The target was an FHA domain-containing protein from Guyparkeria, possibly a single domain of it. Its site paired a helical face, carrying both hydrophobic and acidic side chains, with neighbouring strands.

Target sequence: MGEESGADFRCGIVDVLEAAALHKRHAEVQVDGRWRRVRVIDVVTDHGEDWVVLPEDDRLAVSRIEKARPER

Starting design, a 91-residue minibinder: QKFKSLERMLKNNKKISEEEKEYFKKNRKKFEEDLKSGDEEKRILVLKFIARALARASKKEFEEVRKEFKEKFNVDFIPINGIVRVRLLNV

Structure prediction before any mutation:
């Protein structure tokens, strides 16, 4: 089975996102089958759910992220 | 031993996923090394993983791990509105 680049399990997805936040870089995330480039501000757990904090007080649920990879 | 309270929490807490528990188990030695390193970035990444697990902890589990990390690693975990923040105590 071939794999696309990027992490596709929660801990790996979060690890990519945390590294992106720490290094002040964008990451690429797959949501609803489509890739998005996002600036990761932080990753937090709020009421039992993991969230990616995005600019301008936006956020994205980790549970919606299918894959994550470092920005190219 | 070095993560006595943390490992007890991971063993007993049902809200923490098996993937997260296995991830810690697989990386235990690396996390220990990173926490003891002089590399603040490596320390922060490990502490962020632990903070996410602590967000699912009972009050008792939270306080036991908080105390363990304050004593052994000079770091605190600050709960704010259900979000657990990391605070480094040596800066």

The binder's second helix lay against target Phe9, Arg10, Cys11 and Asp15. Its third helix reached target Val14, Glu18 and Leu22 and strand residues between Asp42 and Asp50, while a binder strand met target Asp42 and Val44. All structures and effects on binding were computed, not measured. Each round mutated the template, meaning the best binder design so far.

## Round 1: position 83

Isoleucine 83, which rested on target Val44, was mutated to valine. Predicted binding was weaker, and the template stayed. The variant could not be placed reliably, perhaps because the shorter side chain reached Val44 less well.

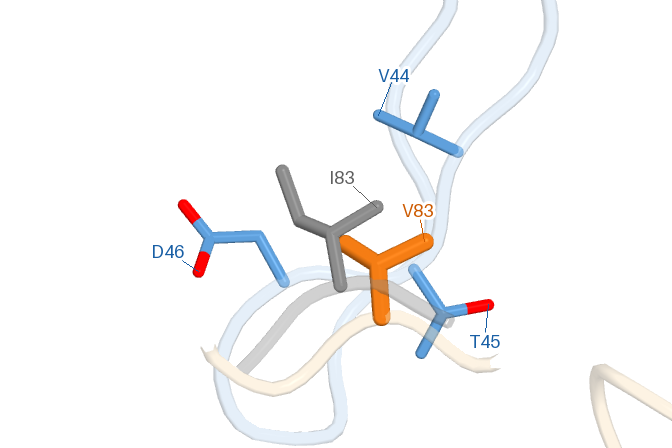
Isoleucine 83 to valine, with the old side chain gray, the new one orange, and target Val44, Thr45 and Asp46 blue. Each close-up shows one of several predicted models, with close polar atoms joined by dashes; the text follows the consensus of the predictions, so the two can differ.

## Round 2: position 55

Alanine 55 to valine enlarged a residue lying against target Thr45. The variant came out behind in the prediction and was dropped. Its pose was uncertain; there may have been too little room for a branched side chain.

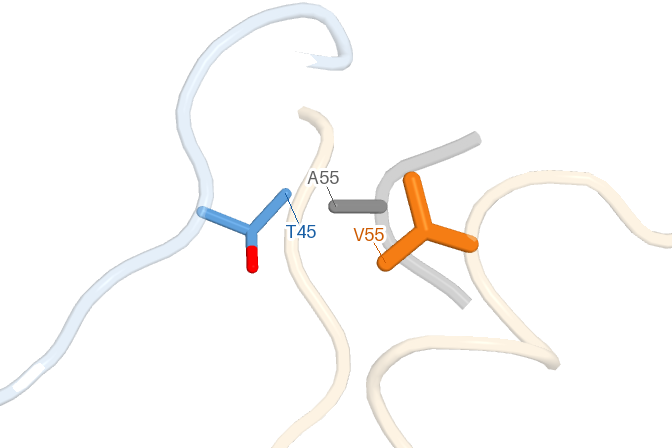
Alanine 55 to valine, beside target Thr45.

## Round 3: positions 23 and 52

Tyrosine 23 to alanine was paired with arginine 52 to tyrosine. Tyr23 had touched target Phe9 and Cys11 and hydrogen-bonded to Asp15; Arg52 had touched target Val14 and formed a salt bridge with Glu18. The pair gave a predicted loss and was discarded. No dependable pose emerged, and losing either the aromatic ring or the positive charge could have been responsible.

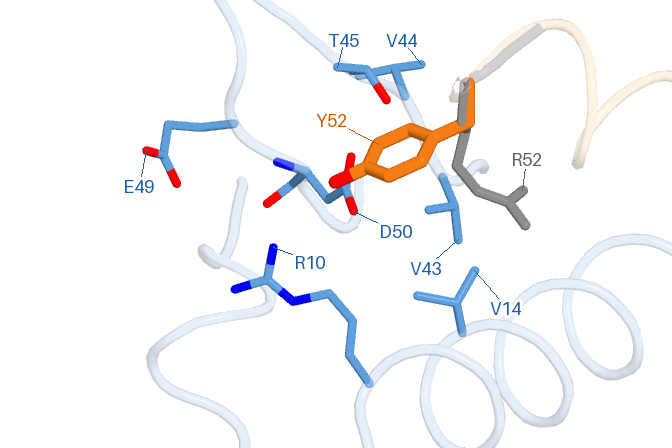
Arginine 52 to tyrosine, overlaid on the template's pose near target Arg10, Val14 and Asp50.

## Round 4: position 18

Glutamate 18 to lysine reversed a binder charge that had no lasting target contact. The prediction was essentially unchanged, so the template was retained. Lysine likewise found no steady partner, which probably explained the indifference.

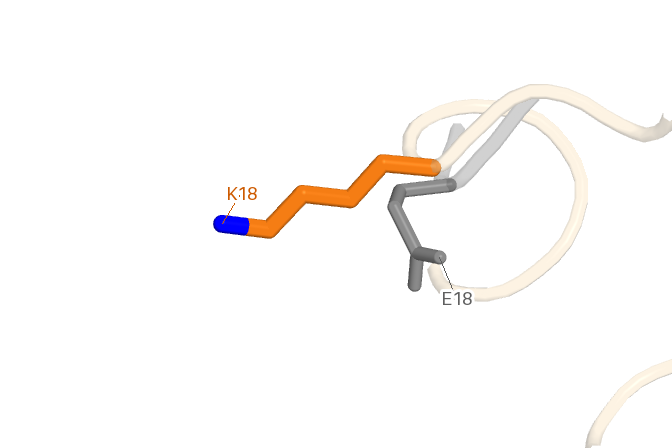
Binder glutamate 18 to lysine, with no target residue near enough to draw.

## Round 5: position 45

Leucine 45, nestled against target Glu18 and Leu22, was mutated to phenylalanine. This was expected to be a weaker binder and was not kept. Its placement was unreliable, suggesting that the rigid ring fitted less well than leucine.

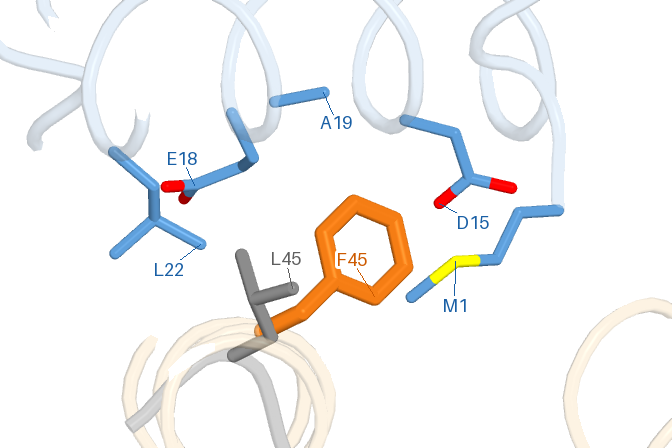
Leucine 45 to phenylalanine, near target Glu18, Ala19 and Leu22.

## Round 6: positions 41 and 55

Glutamate 41 to aspartate and alanine 55 to glycine shortened residues touching target Leu22 and Thr45, respectively. Predicted binding was stronger, and this became the template. Asp41 kept the Leu22 contact and added a hydrogen bond to target His23, while Gly55 only grazed Thr45. The new bond, reduced crowding or both may have helped.

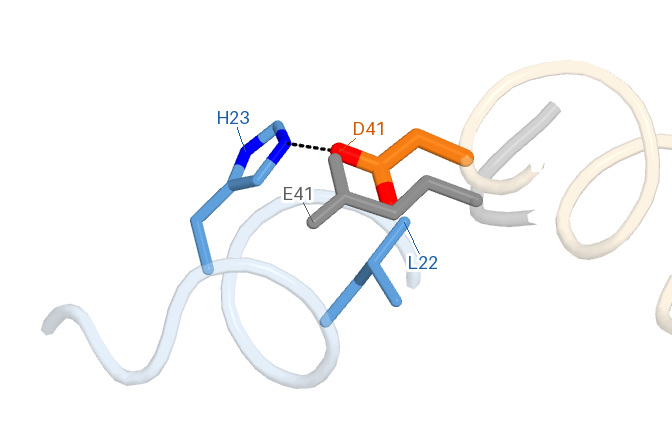
Glutamate 41 to aspartate, beside target Leu22 and His23.

## Round 7: positions 19 and 48

Glutamate 19 to arginine accompanied lysine 48 to arginine. Glu19 had lain against target Phe9, Arg10 and Cys11, hydrogen-bonding to the backbone of Arg10 and Cys11. Lys48 had formed salt bridges with target Glu18 and Asp42 and a hydrogen bond to the Val43 backbone. A large predicted loss ruled the pair out, and the pose was unresolved. Arginine probably could not replace glutamate as a hydrogen-bond acceptor, or may have misfitted the lysine's niche.

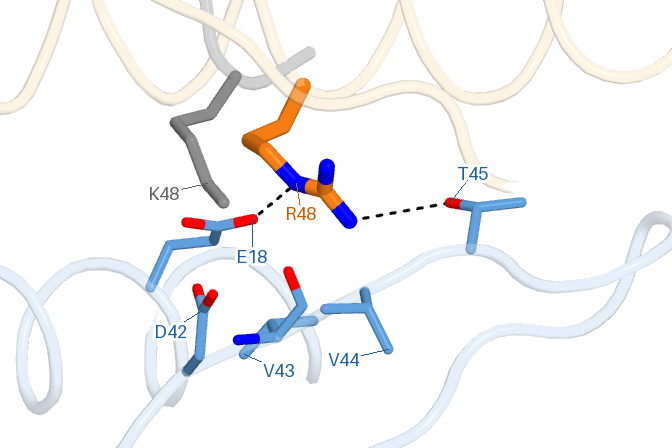
Lysine 48 to arginine, near target Glu18, Asp42 and Val43.

## Round 8: position 74

Asparagine 74 to glycine altered a loop residue with no persistent target contact. The variant came out far ahead in the prediction and became the template. Gly74 also made no steady contact, but binder Ile83 now touched target Asp46, and binder Glu20 no longer sat near the similarly charged target Asp50. Glycine may have eased the loop's geometry, though the contacts did not establish a cause.

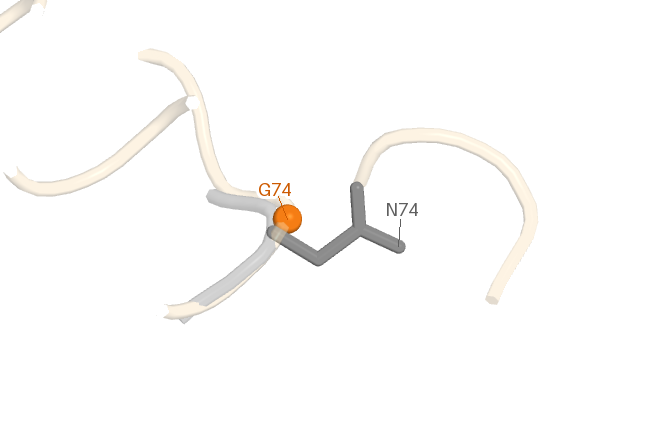
Asparagine 74 to glycine, with no target residue close enough to show.

## Round 9: position 83

Isoleucine 83, now against target Val44 and Asp46, was mutated to asparagine. Predicted binding was much weaker, so isoleucine stayed. The complex had no trustworthy arrangement. Together with the valine result, this suggested a need for sufficient hydrophobic bulk.

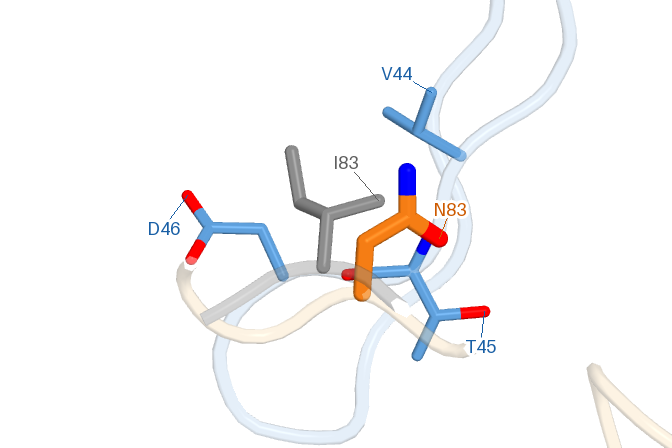
Isoleucine 83 to asparagine, near target Val44, Thr45 and Asp46.

## Round 10: position 52

Arginine 52 to glutamate reversed the charge of a residue touching target Val14 and paired with target Glu18. The variant fell far behind in the prediction and was set aside. No clear pose was found, plausibly because target Glu18 and Asp50 repelled the new acid.

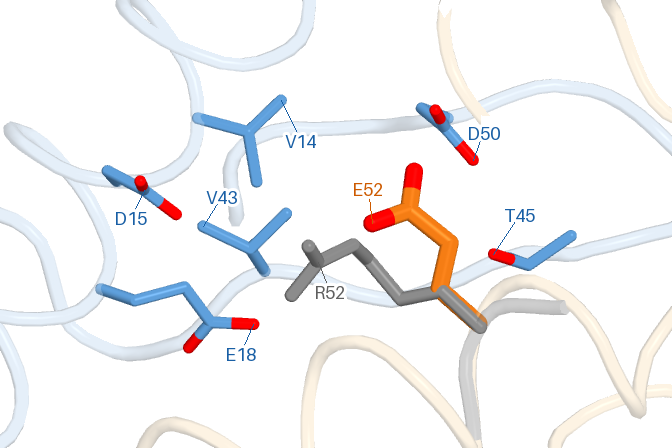
Arginine 52 to glutamate, overlaid on the template's pose near target Val14, Glu18 and Asp50.

## Round 11: positions 21 and 55

Lysine 21 to arginine was combined with glycine 55 to alanine. Lys21 had no regular target partner, and Gly55 just brushed target Thr45 and Gly48. The predicted loss was large, and neither was kept. Arg21 remained uninvolved, Ala55 pressed on Thr45, and binder Ile83 lost target Asp46. The added methyl was the likelier cause, but this round did not isolate it.

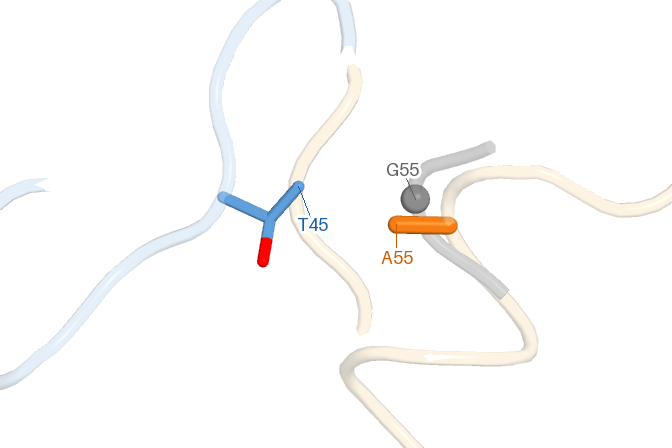
Glycine 55 to alanine, beside target Thr45.

## Round 12: position 41

Aspartate 41, which touched target Leu22 and hydrogen-bonded to His23, was mutated to tyrosine. This was expected to be a much weaker binder and was dropped. Tyr41 lay against both residues without the hydrogen bond, and binder Glu20 again approached target Asp50. Extra packing apparently could not replace the polar contact.

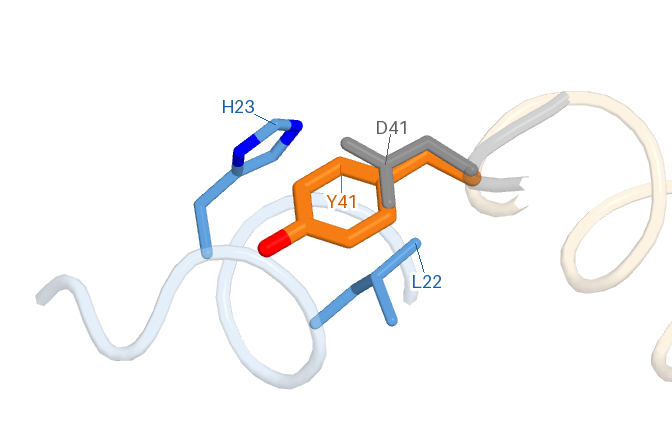
Aspartate 41 to tyrosine, beside target Leu22 and His23.

## Round 13: position 41

Aspartate 41 to isoleucine replaced the same partner of target Leu22 and His23. Predicted binding was far weaker, leaving the template unchanged. Ile41 touched only His23, without hydrogen bonding, and binder Glu20 neared target Asp50. This again suggested that a short hydrogen-bonding side chain suited the spot.

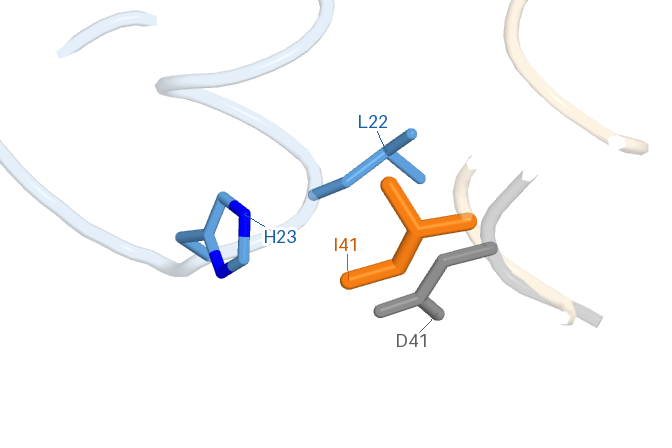
Aspartate 41 to isoleucine, beside target Leu22 and His23.

## Round 14: position 53

Alanine 53 to leucine enlarged a third-helix residue lacking consistent target contact. A predicted gain made this the template. Leu53 had no steady target partner either, while binder Glu20 moved near target Asp50 and binder Ile83 lost target Asp46. These contacts did not explain the gain; better packing within the binder was one possibility.

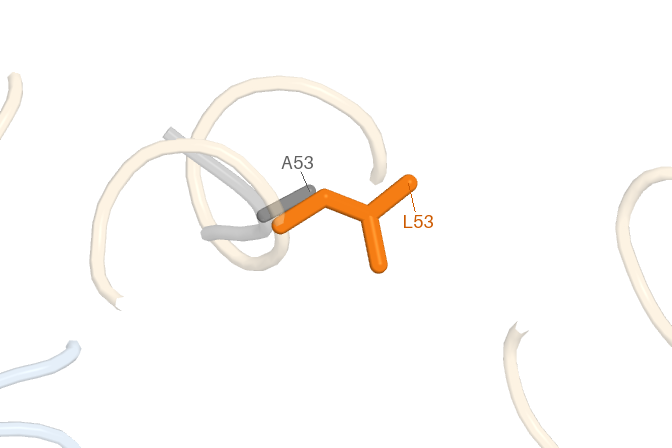
Alanine 53 to leucine, with no target residue within drawing range.

## Round 15: positions 45 and 56

Leucine 45 to phenylalanine was joined by arginine 56 to aspartate. Leu45 had touched target Glu18 and Leu22. Arg56, although near the positive target Arg10, had formed a salt bridge with target Asp50 and a hydrogen bond to the Gly48 backbone. The pair came out far behind in the prediction and was discarded. Its pose was uncertain. Phenylalanine had already been unfavorable alone, and aspartate facing Asp50 may have added repulsion.

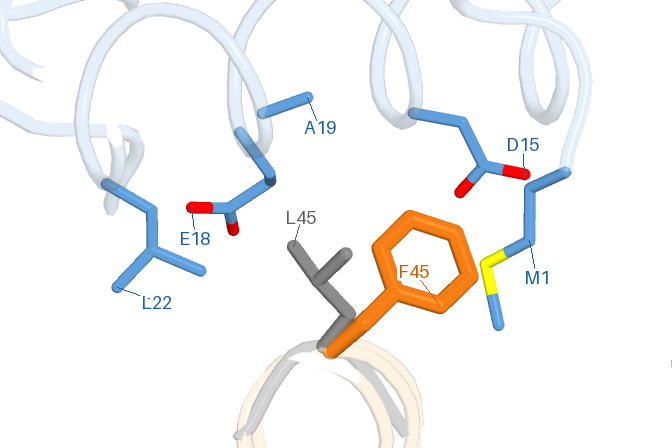
Leucine 45 to phenylalanine, overlaid on the template's pose near target Glu18, Ala19 and Leu22.

## Round 16: position 55

Glycine 55, lightly touching target Thr45 and Gly48, was mutated to alanine on its own. The result was a large predicted loss, so glycine stayed. Ala55 sat against Thr45, and binder Phe31 lost its contact with target Met1. Even a methyl group here seemed enough to shift how the binder sat.

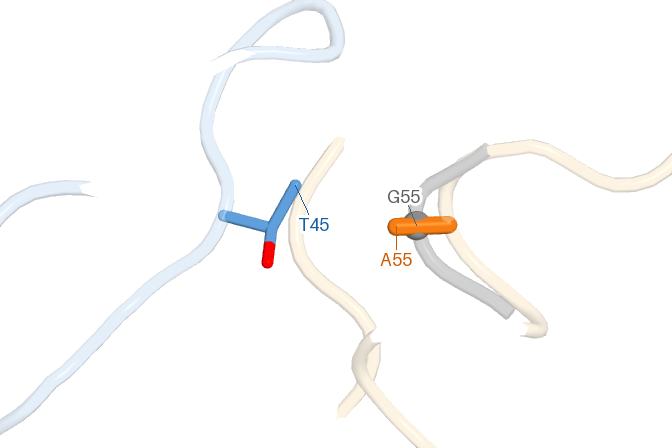
Glycine 55 to alanine, next to target Thr45.

## The best design

The round 14 template was best overall and was expected to be a much stronger binder than the start. It carried glutamate 41 to aspartate, alanine 53 to leucine, alanine 55 to glycine and asparagine 74 to glycine.

Final sequence: QKFKSLERMLKNNKKISEEEKEYFKKNRKKFEEDLKSGDEDKRILVLKFIARLLGRASKKEFEEVRKEFKEKFGVDFIPINGIVRVRLLNV

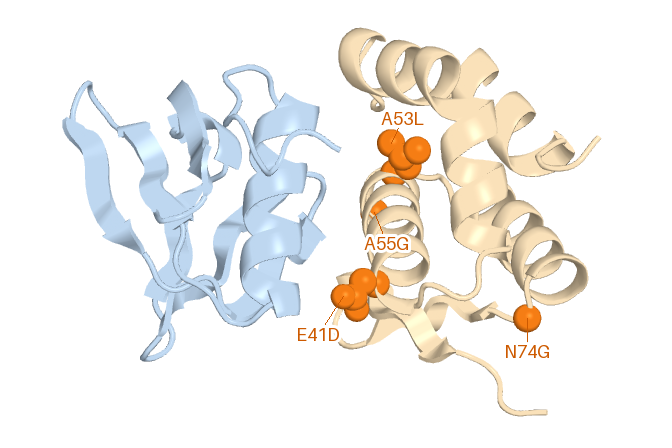
The final complex, with the target pale blue, the binder pale orange and side chains that differ from the start as orange spheres.

## What the predictions favored

The predictions favored positive binder side chains facing the target's acids: Lys48 at Glu18 and Asp42, Arg52 at Glu18, and Arg56 at Asp50. Binder Arg85 also paired with target Asp42 but was never varied. Binder Glu19 and Tyr23 supplied hydrogen bonds and packing around target Phe9 and Cys11. Of all these, only Arg52 was tested alone.

Elsewhere, the preferred binder residues were aliphatic Leu45 and Ile83 against target Leu22 and Val44, a short polar Asp41 beside target His23, and Gly55 over target Thr45. Binder Leu53 and Gly74 improved predicted binding without steady contacts of their own. The changes to avoid were an acid at 52, any side chain at 55, a ring at 45, a bulky hydrophobic residue at 41, and a smaller or polar residue at 83.